The target is DNA-directed RNA polymerase III subunit RPC9, from Mesangiospermae.

Target sequence: MKIKNANDGAMTNFEVLSFLQSRGASKEVAATVAPSEYKVFQYLVDTAANKQTKESVSDLLGKVKKYDLAKAEVLNIINLSPTLPVGIYTIVEKCDARLGEDGAQELADIVAEVSPPPEQPRSEEGLPQANDV

Starting binder sequence: GPRYFALIRFNLTEPPEEKGNSFLSRLLRYAKSAQEAKDIIEREFPDADVVILEDEPDYAILGAGFDSQAAAMNFNRRILQ

All structures and binding outcomes here are computed predictions, not measurements.

## Variant 1: Q69K/A72L

For the Q69K/A72L variant, the predicted strength of binding shrinks sharply. Both positions lie in the binder's third helix, where Q69 rests against target L80 and A72 just grazes target N76. After the replacements, the binder cannot be placed reliably. Leucine may be too bulky for the space alanine occupies, but the two effects cannot be separated. The starting design remains the running best.

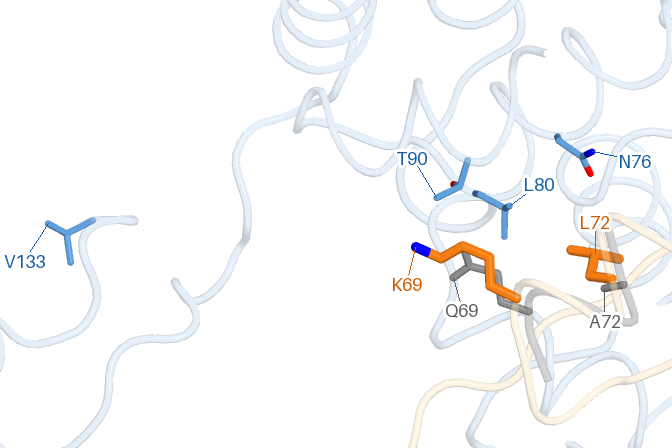
Q69K/A72L near target N76, L80 and T90, with old side chains in gray, new ones in orange and target residues in blue. Each close-up shows one of several predicted models, with close polar atoms joined by dashes; the discussion ignores those that don't recur across predictions.

## Variant 2: E54K

E54K probably makes no difference to modelled binding. In the binder's second strand, E54 lies against target F19 and forms a salt bridge with target R23. Lysine keeps the F19 contact but brings a positive charge near R23. Tolerance of this reversal suggests that the salt bridge contributes little. The running best keeps E54.

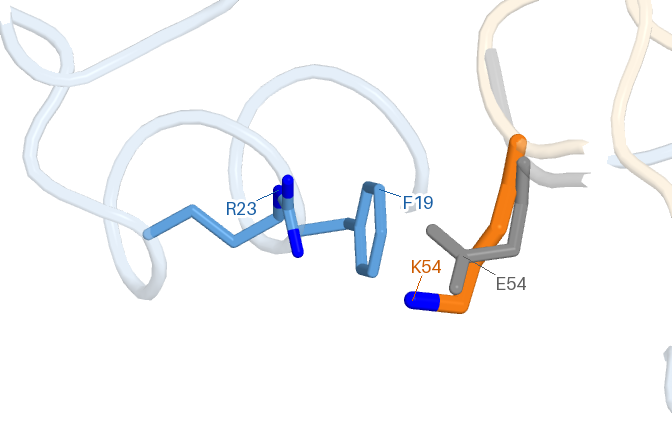
E54K beside target F19 and R23.

## Variant 3: L80W

L80W is predicted to make the design bind the target worse. Binder L80, in the third helix, nestles among target A10, K71, A72 and L75. With tryptophan, no dependable arrangement of the complex emerges. Its rigid double ring may not fit a space that suits leucine, and L80 stays.

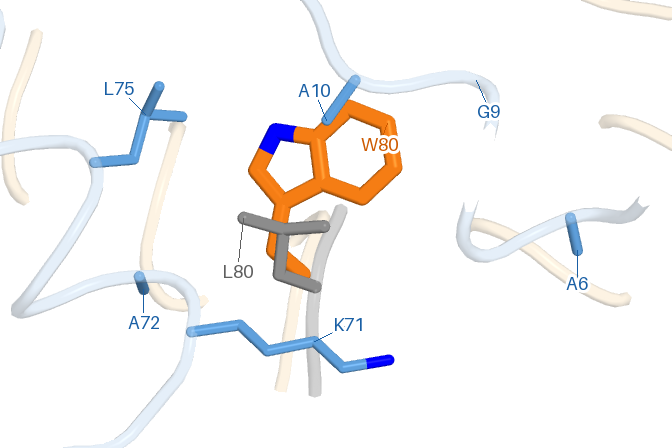
L80W among target A10, K71, A72 and L75.

## Variant 4: D49Y/M73H

For D49Y/M73H, computed binding strength falls steeply. Binder D49, in the second strand, forms a salt bridge with target K39, while M73, in the third helix, touches target N76, L80, T90 and I91. The variant's placement is too uncertain to read new contacts. Losing the charge pair could hurt, as could putting a polar ring on a largely nonpolar patch. Neither replacement is kept.

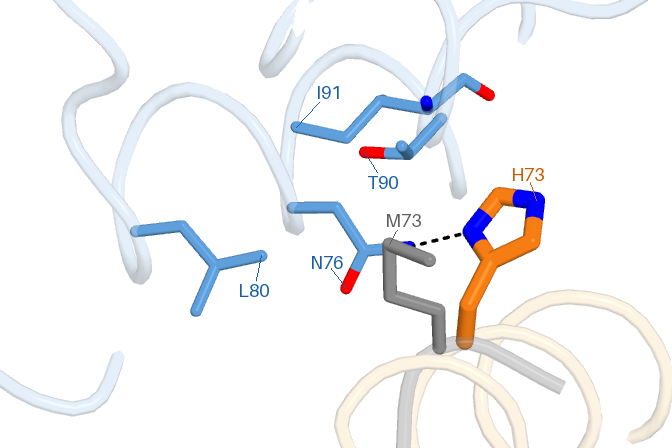
M73H with target N76, L80, T90 and I91.

## Variant 5: R9L/F10A

R9L/F10A is expected to improve binding greatly. In the binder's first strand, R9 makes a backbone-to-backbone hydrogen bond with target G9. Leucine preserves it and adds contact with target M11. Position 10 has no lasting target contact as either phenylalanine or alanine. Elsewhere, binder L7, L24 and R77 gain contacts with target N13, A10 and I91, respectively, while binder V51 and L80 lose theirs with target V40 and L75.

Removing arginine may let the strand settle against the target, or removing phenylalanine may help indirectly through the binder's fold. Neither can be credited alone, and both enter the new running best.

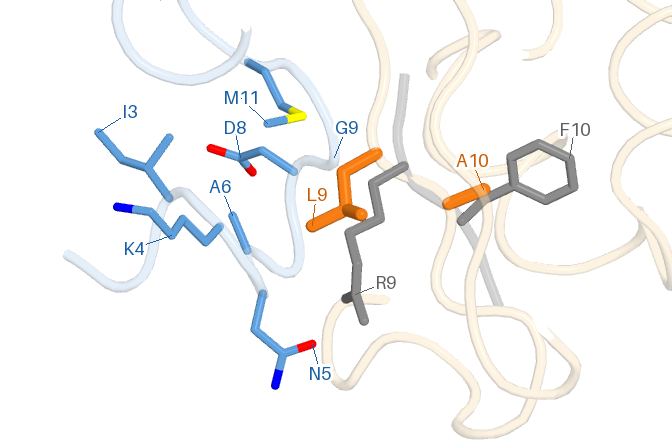
R9L/F10A near target I3, A6, G9 and M11.

## Variant 6: F5L/R77K

With F5L/R77K, the design is predicted to bind about as well as the running best. Binder F5, in the first strand, touches target K39, V40 and Y43, whereas leucine reaches only Y43. In the third helix, lysine retains R77's contact with target A72 and its salt bridge with target E93, but loses the hydrogen bonds to the backbone of target T90 and I91. The binder also shifts on the target. The contacts do not explain why these losses cost so little, and the pair is not carried forward.

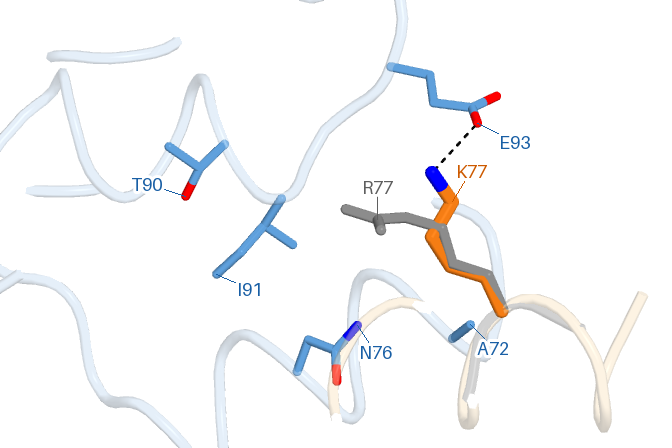
R77K with target A72, T90, I91 and E93.

## Variant 7: L7F

For the L7F variant, the predicted strength of binding grows substantially. Binder L7, in the first strand, hydrogen-bonds backbone to backbone with target M11 and touches target N13 and V16. Phenylalanine keeps all of this and extends to target V40 and L44. Nearby, binder L9 gains contact with target I3 and A6, and binder N11 bonds to the backbone of target A6.

The larger ring probably fills a hydrophobic hollow that leucine leaves partly empty, burying more nonpolar surface without disturbing the backbone pairing. L7F joins R9L/F10A in the running best.

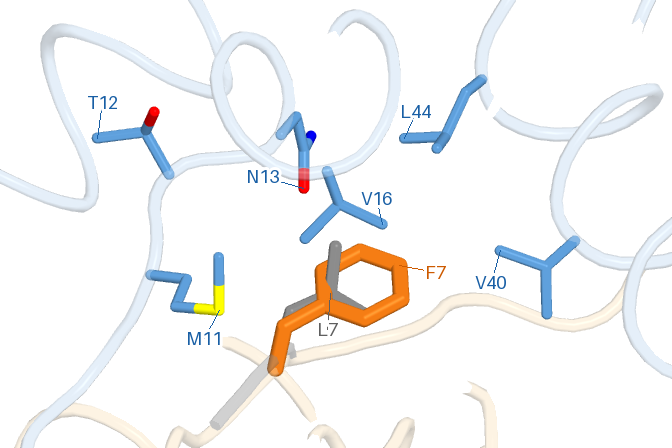
L7F among target M11, N13, V16, V40 and L44.

## Variant 8: L53H

L53H is expected to impair binding severely. Binder L53, in the second strand, lies against target E37 and V40, and its backbone hydrogen-bonds to target R23. Histidine still touches E37 and V40, but the hydrogen bond disappears, and the binder's first strand loses contacts with target N13 and A6. A polar ring may sit poorly against V40 and unsettle the neighboring interface, so touching the same residues need not mean fitting equally well. L53 is retained.

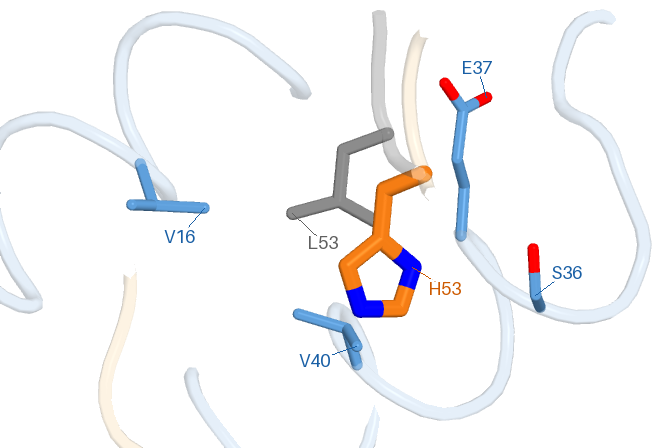
L53H near target V16, S36, E37 and V40.

## Variant 9: K19P

K19P leaves the design binding much as before, by prediction. K19, in a binder loop, touches target D8 and forms a salt bridge with it. Proline makes no persistent contact, and the hydrogen bond from binder S25 to target D8 also goes. These polar interactions may be worth little because water competes for them. The running best is unchanged.

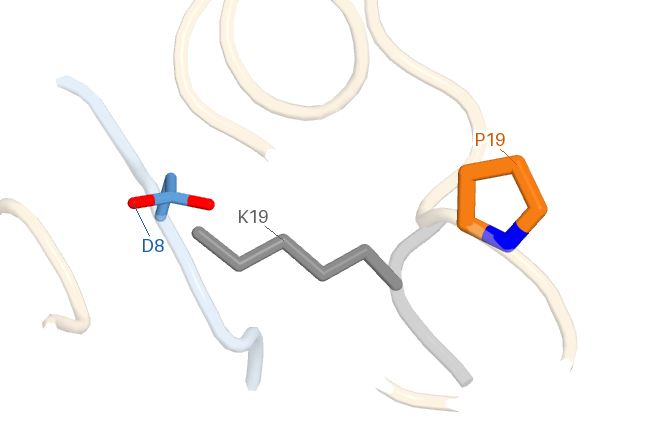
K19P beside target D8.

## Variant 10: R77K

For R77K alone, computed binding strength holds steady. Lysine keeps the third helix in contact with target A72 but gives up arginine's hydrogen bonds to the backbone of target T90 and I91. Arginine's branched tip suits such bonding, yet this single replacement suggests that the bonds are dispensable. R77 stays in the running best.

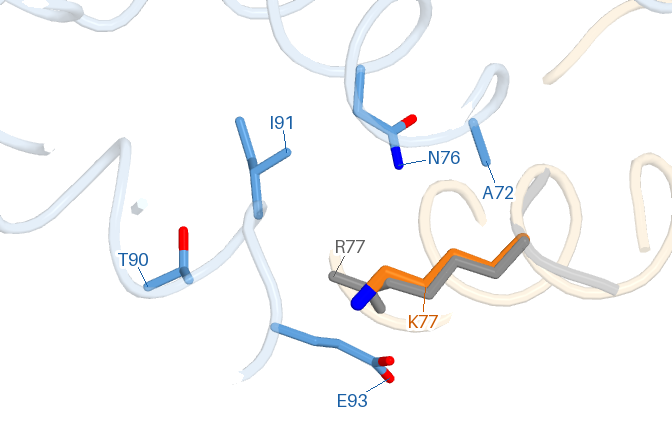
R77K near target A72, N76, T90 and I91.

## Variant 11: Q69R

Q69R probably has no effect on modelled binding. Arginine rests against target L80 as glutamine does, and binder M73, further along the third helix, gains contact with target I91. A long, positive side chain is thus tolerated here. That casts suspicion on A72L in variant 1, although both the replacement and the surrounding design differ. Q69R is not adopted.

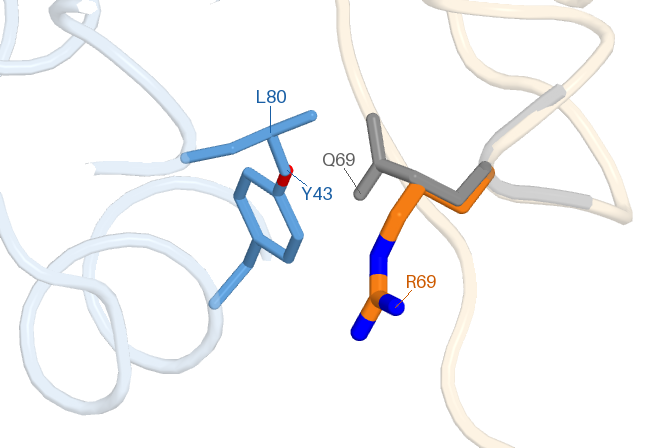
Q69R with target Y43 and L80.

## Variant 12: L9H

With L9H, the design is expected to bind the target no differently. Histidine loses leucine's contacts with target I3 and A6 but adds a hydrogen bond to the backbone of target N7. The backbone bond with target G9 and the contact with target M11 survive. This first-strand position apparently does not require a hydrophobic side chain. The running best keeps L9.

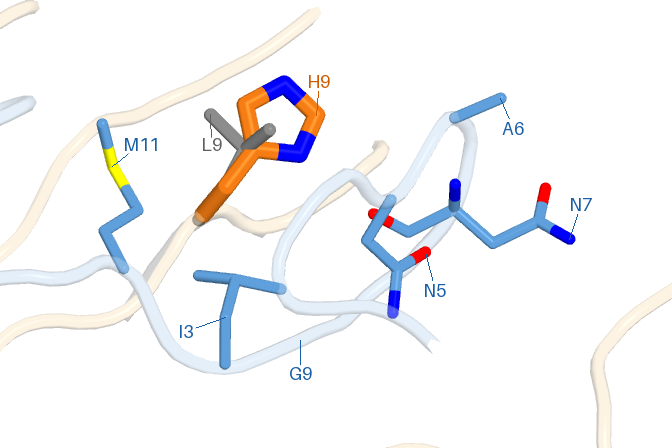
L9H among target I3, A6, N7, G9 and M11.

## Variant 13: F5L/Y59F

For F5L/Y59F, the predicted strength of binding shrinks. Leucine at binder position 5 preserves contact with target V40 and Y43 and adds a backbone hydrogen bond to Y43. Binder Y59, in the third strand, lies against target K2, I3 and A6 and hydrogen-bonds to the backbone of I3. Phenylalanine, which lacks only the hydroxyl, holds none of these contacts steadily.

The hydroxyl may therefore secure the target's N-terminal segment. The tolerance of F5L in variant 6 supports this reading, but Y59F is not tested alone. Both replacements are dropped.

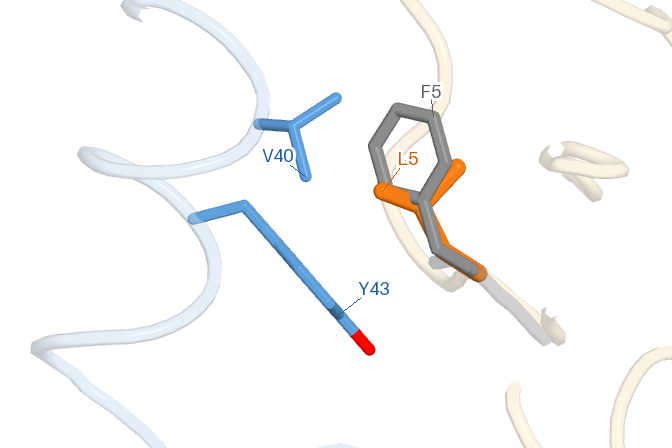
F5L beside target V40 and Y43.

## Variant 14: V51S/N76Y

V51S/N76Y probably leaves computed binding unchanged. In the binder's second strand, serine only brushes target S36, which valine contacts more fully. In the third helix, tyrosine keeps asparagine's contact with target L75, reaches target A10, and trades a hydrogen bond to target N76 for one to the backbone of target M11. The replacements could each be neutral or could cancel out, and neither is carried forward.

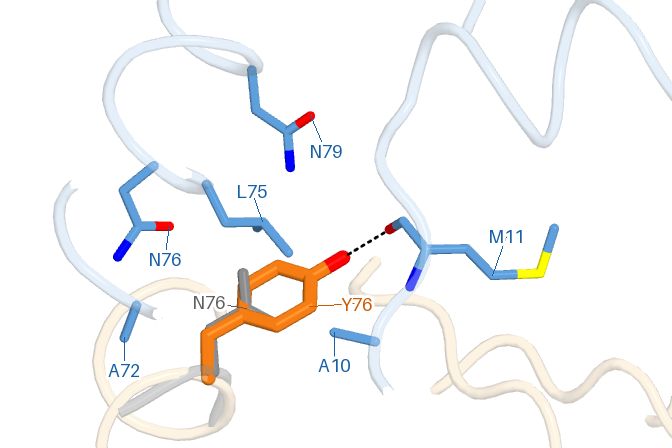
N76Y near target A10, M11, L75 and N76.

## Variant 15: L9D

L9D is predicted to make the design bind neither better nor worse. Aspartate gives up contact with target I3 and A6 but forms a salt bridge with target K2 and a further hydrogen bond to the backbone of target G9. Like leucine and histidine, it pairs its backbone with G9 and touches target M11. The original arginine lacks that M11 contact, which may matter more than hydrophobicity. L9 remains in place.

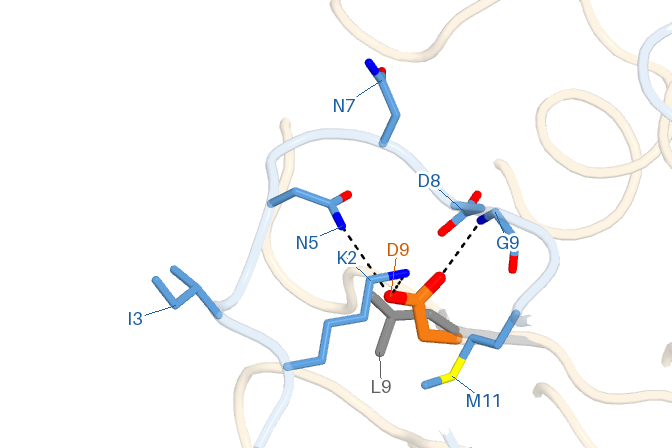
L9D with target K2, I3, G9 and M11.

## Variant 16: E56D

For the E56D variant, modelled binding strength persists. E56, in the binder's second strand, makes only glancing contact with target K2, while the shorter aspartate forms a salt bridge with it. The attraction may be offset by the cost of stripping water from both charges. E56D is not kept.

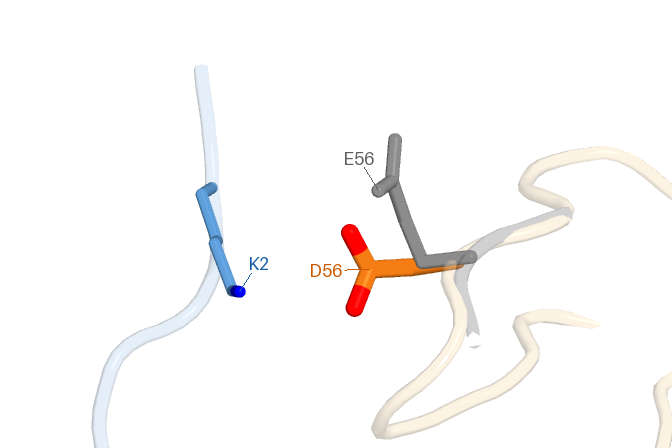
E56D beside target K2.

## Variant 17: F7M

F7M is expected to impair binding greatly. Methionine keeps the first strand's backbone bond with target M11 and touches target M11, V16 and V40, but loses phenylalanine's contacts with target N13 and L44. Binder N11 also loses its hydrogen bonds to target A6 and D8, and binder K19 its salt bridge with D8. Leucine and methionine are both hydrophobic and both fare far worse here, so the ring's size and shape probably matter. F7 stays.

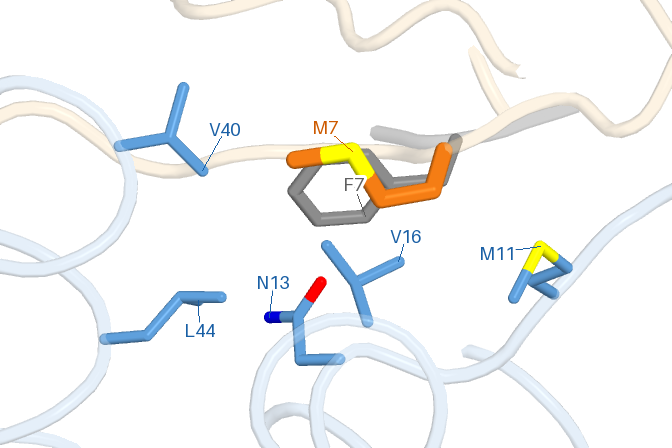
F7M among target M11, N13, V16, V40 and L44.

## The overall best

The best design is variant 7, which carries L7F/R9L/F10A and is predicted to bind far better than the start, with a confidently modelled interface.

Final binder sequence: GPRYFAFILANLTEPPEEKGNSFLSRLLRYAKSAQEAKDIIEREFPDADVVILEDEPDYAILGAGFDSQAAAMNFNRRILQ

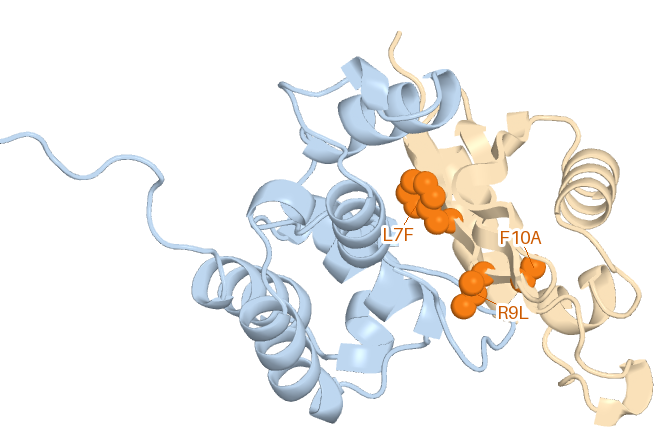
The whole final complex, with the target in pale blue, the binder in pale orange and the L7F/R9L/F10A side chains as orange spheres.

## What this target wants from a binder

The predictions favor a first strand that pairs its backbone with target G9 and M11 and presents phenylalanine at position 7 to target N13, V16, V40 and L44. Leucine, histidine and aspartate all serve at binder position 9, each tested with alanine at 10. Around this strand, the predictions favor leucine at 53 against target E37 and V40, and leucine at 80 against target A10, K71 and A72. Tyrosine at 59, bonded to the backbone of target I3, probably matters too, though the evidence comes from a paired replacement.

They disfavor leucine or methionine at binder position 7, histidine at 53 and tryptophan at 80, along with the original R9 and F10 together and the pairs Q69K/A72L, D49Y/M73H and F5L/Y59F. Changing charges or polar contacts at binder positions 19, 54, 56, 69 and 77 makes little difference. Predicted binding appears to depend most on nonpolar side chains that fit the target closely.